# Fitting an antibody to an acidic face of a heavy-metal-associated domain

This site posed a mixed chemical problem: its glutamates and aspartates, which are costly to strip of water, lay among small nonpolar side chains and exposed backbone. The target was a heavy-metal-associated domain-containing protein from Actinomycetes, and the binder was an antibody Fv.

Target sequence: MTEQQHSDPPAVEQAEETGQVQTTKVVVSGMTCGHCTSAVTEELKEVPSVLEVRIDNLVAGGDTDVFVDSDGPLDLEAARAAVEEAGYTATI

Starting Fv: VH: QVQLVQSGAEVKKPGASVKVSCKAFGYTFTLHGIHWVRQAPGQGLEWVGWIYPGLGTTRYAQKFQGRVTMTRDTSISTAYMELSRLRSDDTAVYYCARRSPGHGGGFDSWGQGTMVTVSS VL: DIQMTQSPSSVSASVGDRVTIACQASQYISSRLNWYQQRPGKAPQLLIYAASNLQSGVPSRFSGSGSGTDFTLTINSLQPEDFATYYCQQIQKSPITFGGGTKLEIK

Structure prediction before any mutation:
């Protein structure tokens, strides 16, 4: 990630945006195995801003926390669509 | 202010490789994605892939997977795209462009383009 | 992949005319659509982002509208400097794809 602090003045907001890696938790229901987590991971990586997807603890058949790192704010609608394309349901 | 300056035109034979550079000015290089887009003569725009310079993360269009490599050198704020096993239909102008999250993910700054010609 | 279909492929118009260019996505992309202007021999320039927002420095005679799959770029009161090719771009899903372009020719 960036080693640089945000020292740039906010006075040029409309001409520039400060990019930052952001991490978003997406709760995904219904995953049961490694094929499920791989499918969700691959679809989420198709969202253009997504840098990395991490699933530390699969909760088989339940709600699993999926962490998504992105270039700026994650597009939540696109992320939900990606999870649905993989065959599962996302919350937030 | 924001400026992307690309390396000069290249003429290559089929089977060779080309490496195009894109040097960034006027912003923090590591905080914005760099996308590569090509345009064959008289044709439209085709996305090749992108690199996030801060982490080195890359994504390539499936069409180029296995033939393209995107890298960067953060010490000189420069991104690179290397395309191997060139063929005549790789003849195109290659652009680098900066993605801006605050402008809906639009490419708000483009390099001047690098013409790569592949001919027998 | 999401296919972007632009129409018309070319249009010939006079200074002062109103021109409308359409872009259709093969699947839902919300407002994840950008428009670019490319003058001959130059790199594309961002014109409209997120379907309807003007990029800084773009004249107000340009406007964008639409959501979902159907999008429109409108140029009111066409000027000589607007002679260029226009591309739409979806950023909903990789690979990022562009429309085939619309060449605007001034009579």
């Amino acid at each position: 990630m960036t080693e640089q602090q945000h020292s740039d003045p906010p006075a040029v907001e409309q001409a520039e945006e400060t990019g930052q890696v952001q991490t978003t938790k997406v709760v995904v229901s219904g995953m049961t195995c490694g094929h499920c987590t791989s499918a969700v991971t691959e679809e989420l990586k198709e969202v253009p801003s997504v840098l990395e997807v991490r699933i530390d603890n699969l909760v088989a058949g339940g709600d699993t926390d999926v962490f998504v790192d992105s270039d700026g704010p994650l597009d939540l609608e696109a992320a939900r669509a990606a999870v649905e394309e993989a065959g599962y349901t996302a919350t937030i | 202010q924001v400026q992307l300056v690309q390396s000069g035109a290249e003429v290559k034979k089929p089977g060779a490789s080309v490496k195009v550079s894109c040097k960034a000015f006027g912003y923090t290089f590591t905080l914005h994605g760099i996308h590569w887009v090509r345009q064959a003569p008289g044709q439209g725009l085709e996305w090749v892939g992108w690199i996030y310079p801060g982490l080195g993360t890359t994504r390539y269009a499936q069409k180029f997977q296995g033939r393209v490599t995107m890298t960067r050198d953060t010490s000189i704020s420069t991104a690179y795209m290397e395309l191997s096993r060139l063929r005549s239909d790789d003849t195109a102008v290659y652009y680098c462009a900066r993605r801006s999250p605050g402008h809906g993910g639009g490419f708000d700054s483009w390099g001047q383009g690098t013409m790569v010609t592949v001919s027998s | 992949d999401i296919q972007m279909t632009q129409s018309p492929s070319s249009v010939s118009a006079s200074v002062g005319d109103r021109v409308t260019i359409a872009c259709q996505a093969s699947q839902y992309i919300s407002s994840r659509l950008n428009w670019y202007q490319q003058r001959p021999g130059k790199a594309p320039q961002l014109l409209i982002y997120a379907a309807s927002n003007l990029q800084s420095g773009v004249p107000s005679r340009f406007s964008g509208s639409g959501s979902g799959t159907d999008f429109t770029l409108t140029i009111n009161s066409l000027q000589p400097e607007d002679f260029a090719t226009y591309y739409c771009q979806q950023i909903q899903k990789s690979p990022i794809t562009f429309g085939g372009g619309t060449k605007l020719e001034i009579k």

All structures and changes in binding described here were computed, and none was measured. Numbering ran sequentially along each chain, without an antibody numbering scheme. Each mutant was made from and compared with the parent, the best design up to that point.

## CDR-L3 and CDR-H2 around target residues 45–51

Light-chain I91E put an acid in place of an isoleucine that only grazed target P48. The mutant came out behind in the prediction. Its placement on the target was uncertain, but a charge beside the nonpolar proline ring may have been poorly accommodated.

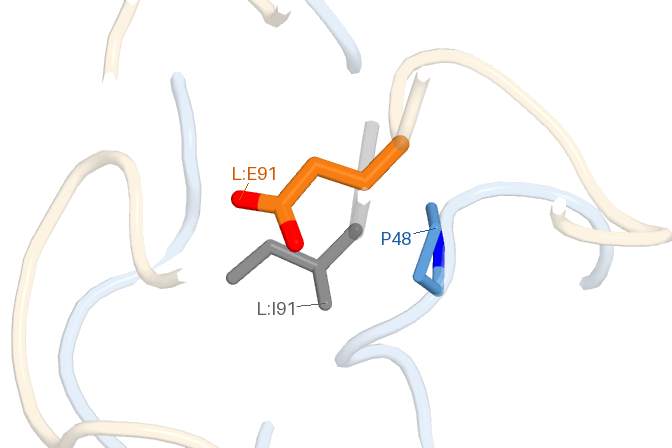
Light-chain I91E near target P48, with the old side chain in gray, the new one in orange and the target in blue. Only one of the repeated predictions is pictured each time, with dashes for its possible hydrogen bonds; the description keeps to bonds found in a majority of the models.

Heavy-chain R59T replaced an arginine that lay against target K45 and hydrogen-bonded to the backbone of target V50 and L51. Predicted affinity fell sharply, and no reliable complex emerged. Threonine was probably too short to reach the backbone carbonyls available to arginine.

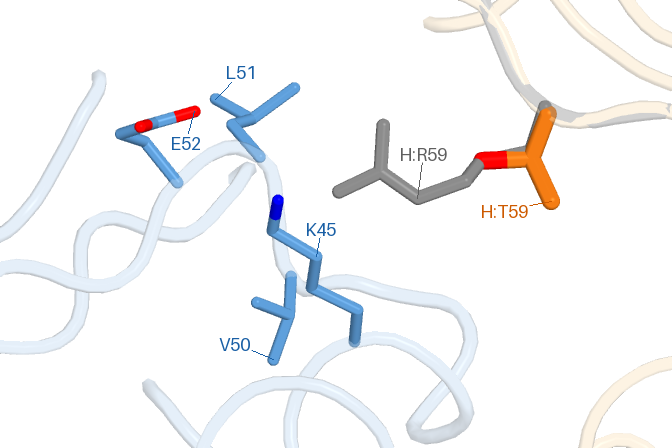
Heavy-chain R59T laid onto the parent's pose, with target K45, V50, L51 and E52.

Heavy-chain T57F enlarged a threonine that rested on target L51. This was predicted to impair binding severely. The binding geometry was left unresolved, though a phenyl ring plausibly needed more room than the leucine allowed.

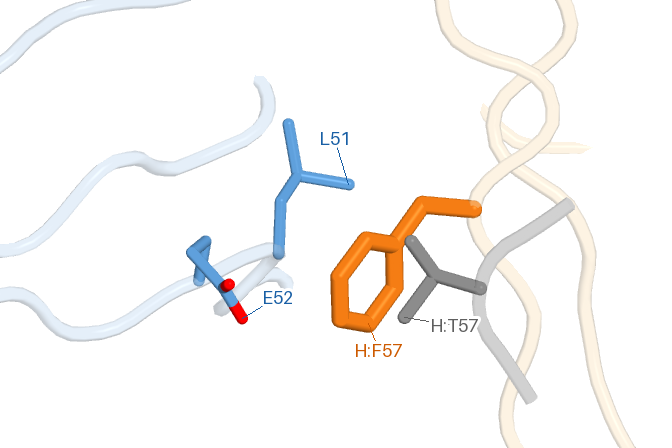
Heavy-chain T57F beside target L51 and E52.

Light-chain S94K changed a serine that sat against target E46 and hydrogen-bonded to its backbone, partly through its own main chain. The mutant came out far behind in the prediction, without a dependable pose. Backbone pairing holds chains close together, so the long lysine may not have fitted.

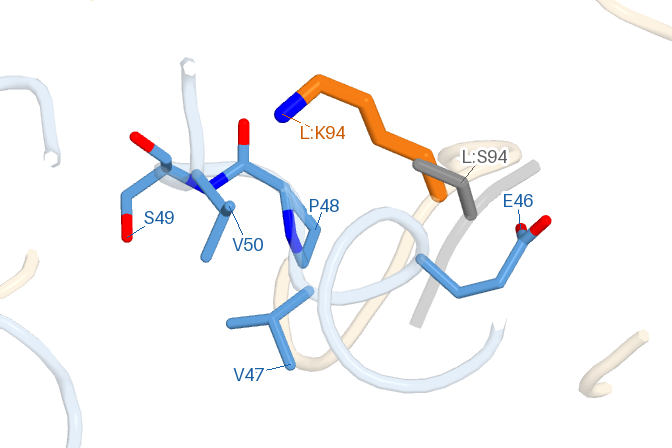
Light-chain S94K laid onto the parent's pose, with target residues E46 through V50.

## The heavy-chain loops and neighboring CDR-L3

In CDR-H3, heavy-chain S100N replaced a serine in faint contact with target E17. Predicted affinity rose, and this mutant became the parent. The asparagine merely brushed target T18, so the contacts did not explain the gain.

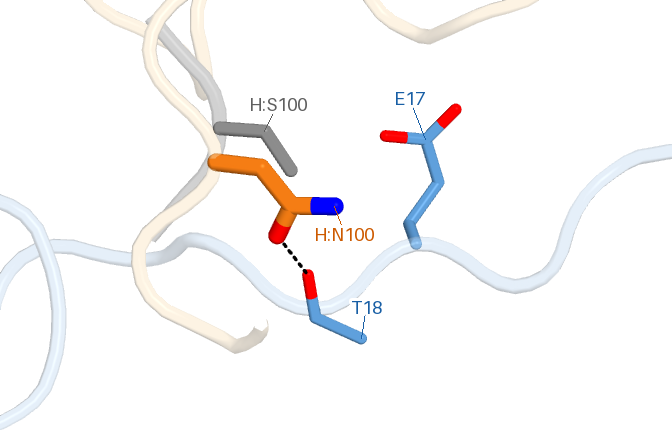
Heavy-chain S100N near target E17 and T18.

Heavy-chain Y52M exchanged a CDR-H2 tyrosine that lay across target V21, L51 and D71. A large fall in predicted affinity followed, and the Fv could not be placed with confidence. Flexible methionine was probably a poor substitute for a flat ring spanning these strand residues.

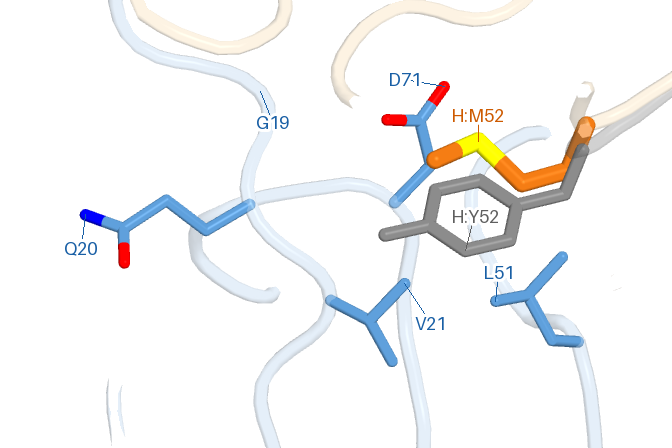
Heavy-chain Y52M with target G19, Q20, V21, L51 and D71.

Heavy-chain T28Y altered a CDR-H1 threonine with no consistent target contact. Predicted binding was essentially unchanged, and the parent was kept. The tyrosine found no lasting partner either. Elsewhere, light-chain Y28 gained a hydrogen bond to target E77, without evident benefit.

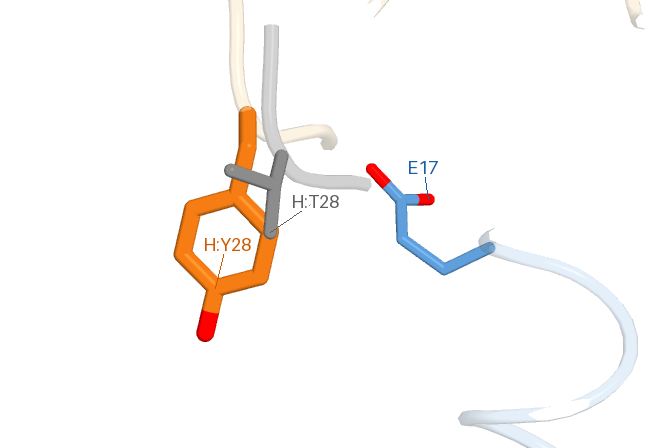
Heavy-chain T28Y shown with target E17.

Heavy-chain R99L replaced a CDR-H3 arginine that touched target S49 and engaged target D71 through both a salt bridge and a hydrogen bond to its backbone. The replacement was predicted to impair binding greatly. No trustworthy pose was obtained, and the likely cause was that leucine's side chain offered the aspartate neither charge nor a hydrogen-bond donor.

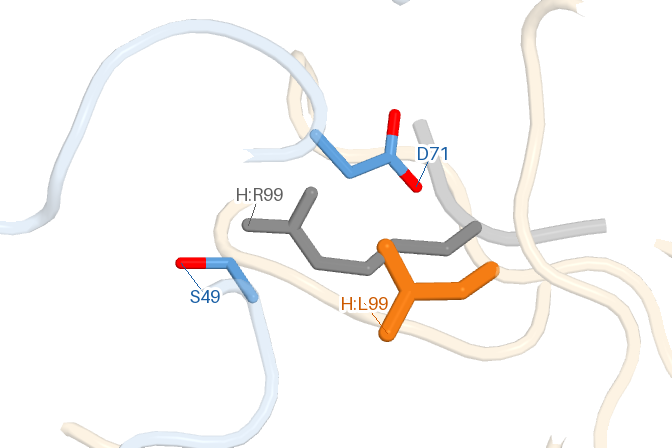
Heavy-chain R99L beside target S49 and D71.

Light-chain I91R introduced a positive charge at the isoleucine that lightly touched target P48. This mutant came out far behind its parent in the prediction, with its position on the target unsettled. Since glutamate had also lost ground, the position seemed to prefer a compact nonpolar residue to either charge.

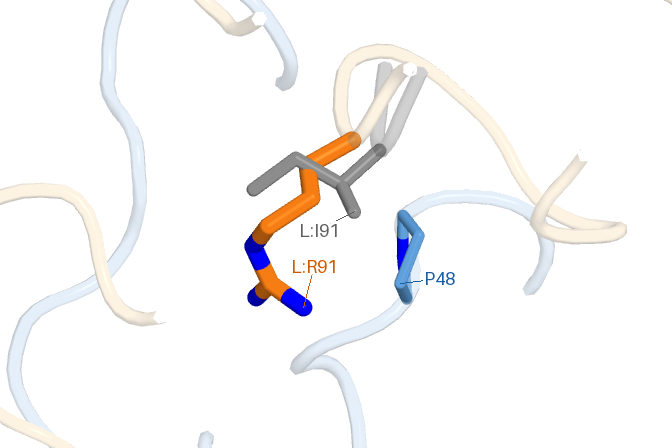
Light-chain I91R laid onto the parent's pose, near target P48.

Heavy-chain P101T changed a CDR-H3 proline nestled against target D71 and G72. Predicted affinity fell. Threonine kept those contacts and added a hydrogen bond to the backbone of target T18, so the contacts alone did not account for the loss. Proline's rigidity may have helped to hold the loop in shape.

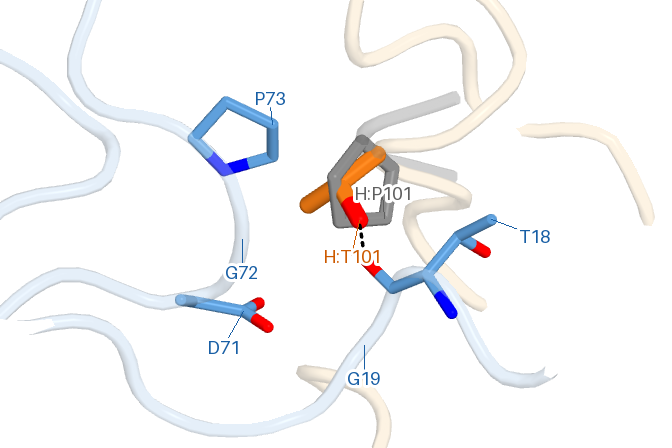
Heavy-chain P101T among target T18, G19, D71, G72 and P73.

Heavy-chain T28H put histidine at the CDR-H1 threonine that lacked a regular partner on the target. The mutant came out about level in the prediction and was not carried forward. Histidine also made no stable contact, and heavy-chain P101 lost its contact with target D71. Heavy-chain position 28 appeared to lie outside the working interface.

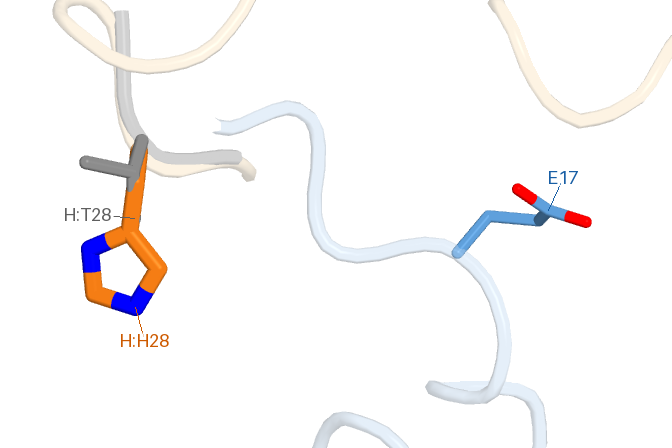
Heavy-chain T28H shown with target E17.

Heavy-chain Y52N placed a small amide where tyrosine had covered target V21, L51 and D71. Predicted affinity dropped steeply, and the model gave no well-defined complex. With both a nonpolar and a polar substitute faring badly, the broad aromatic ring was probably what mattered.

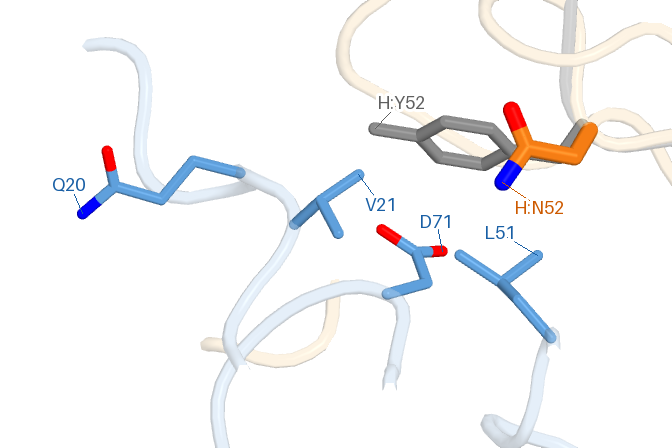
Heavy-chain Y52N laid onto the parent's pose, with target Q20, V21, L51 and D71.

Heavy-chain R99G removed the side chain that touched target S49 and paired with target D71. The prediction put this mutant far behind, with no reliable binding geometry. Glycine may have loosened the loop, but the similar result with leucine pointed to the loss of arginine's polar interactions.

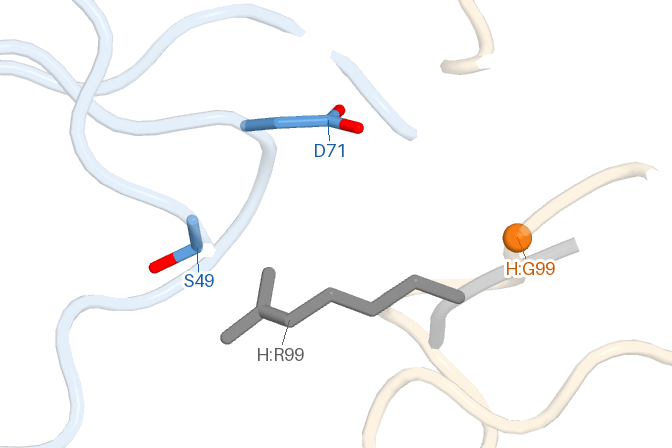
Heavy-chain R99G beside target S49 and D71.

Heavy-chain L31N replaced a CDR-H1 leucine that leaned on target G19. It was predicted to improve binding and joined heavy-chain S100N in the parent. The asparagine hydrogen-bonded to the backbone of target E16 and lay against target E17. An amide probably suited this polar loop better than a hydrocarbon did.

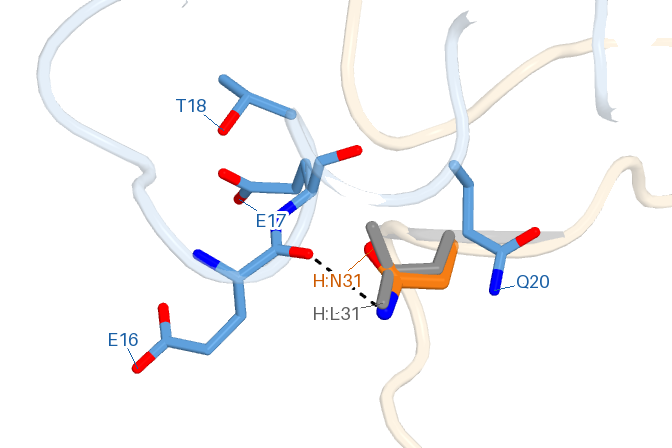
Heavy-chain L31N with target E16, E17, T18 and Q20, the parent laid onto the mutant's pose.

## The light-chain loops and the target helices

Light-chain K93N changed a CDR-L3 lysine that formed a salt bridge with target E43 and lay along target E46. The mutant came out behind in the prediction. The pose shifted, and asparagine only skimmed target E46 and P48. The short, neutral side chain presumably lacked the reach and charge to engage this acidic helix.

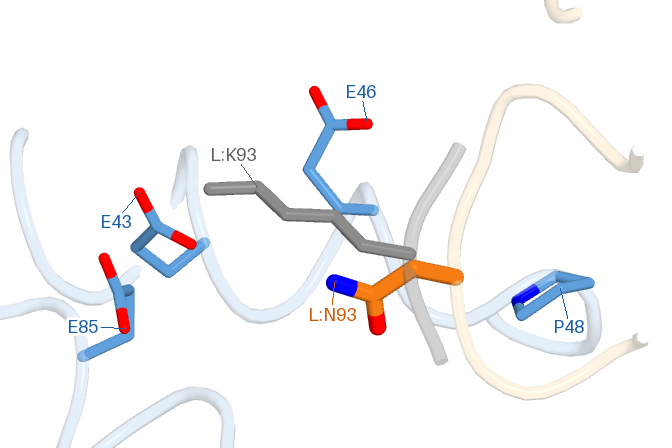
Light-chain K93N with target E43, E46, P48 and E85.

Light-chain Q92F replaced a CDR-L3 glutamine that made only glancing contact with target E46, V47, P48 and A81. Predicted affinity rose greatly, and the replacement was carried forward. The phenyl ring settled against target E77, A78 and A81. Light-chain Y28 gained a hydrogen bond to target E77, while light-chain R32 lost its salt bridge to that glutamate and its contact with target A78. The small alanines probably left a nonpolar patch on the helix that a ring could cover well.

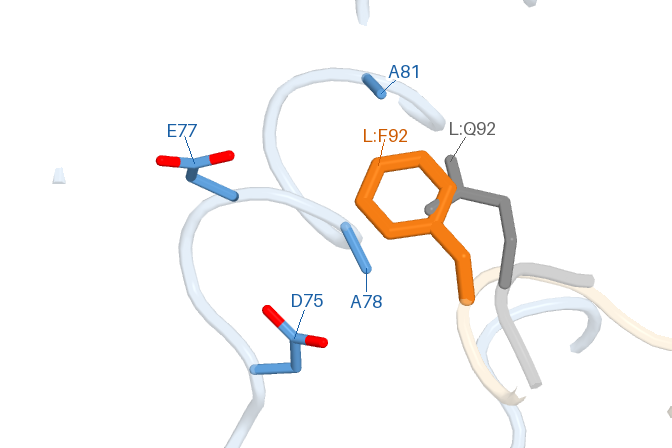
Light-chain Q92F with target D75, E77, A78 and A81.

Light-chain Y28N shortened the CDR-L1 tyrosine that now hydrogen-bonded to target E77. Predicted affinity stayed about the same, so the parent was retained. Asparagine made no persistent target contact, suggesting that the tyrosine's bond added little, perhaps because water could replace it.

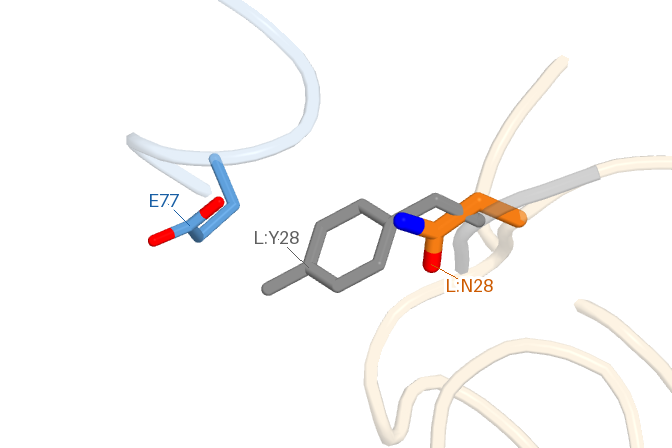
Light-chain Y28N shown with target E77.

## The whole interface

The best design combined heavy-chain S100N, heavy-chain L31N and light-chain Q92F. It came out far ahead of the starting Fv in the prediction, and its interface was modelled with confidence.

Final Fv: VH: QVQLVQSGAEVKKPGASVKVSCKAFGYTFTNHGIHWVRQAPGQGLEWVGWIYPGLGTTRYAQKFQGRVTMTRDTSISTAYMELSRLRSDDTAVYYCARRNPGHGGGFDSWGQGTMVTVSS VL: DIQMTQSPSSVSASVGDRVTIACQASQYISSRLNWYQQRPGKAPQLLIYAASNLQSGVPSRFSGSGSGTDFTLTINSLQPEDFATYYCQQIFKSPITFGGGTKLEIK

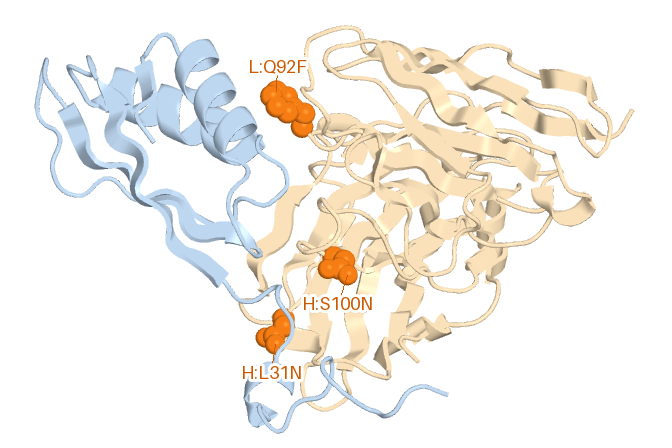
The final complex, with the target in pale blue, the binder in pale orange and the side chains that differ from the start as orange spheres.

The predictions favored long, positive side chains where they had specific partners: heavy-chain R99 at target D71, heavy-chain R59 at the target backbone (that of K45 in the final model), and light-chain K93 at target E43. They also favored aromatic rings over nonpolar patches, with heavy-chain Y52 on target V21 and L51 and light-chain F92 on target A78 and A81. Heavy-chain W50 on target L51 and light-chain R32 at target D75 fitted these patterns but were never varied.

Near target residues 16–19, asparagine was preferred at heavy-chain positions 31 and 100, although neither held a firm contact in the final model. Proline was preferred to threonine at heavy-chain position 101, while replacements at position 28 of either chain made little difference.

Besides the loss of those basic and aromatic anchors, the predictions disfavored bulky replacements for the small heavy-chain T57 and light-chain S94, and either charge in place of light-chain I91. Even on this acidic target, adding positive charge at light-chain position 91 or 94 was predicted to impair binding greatly.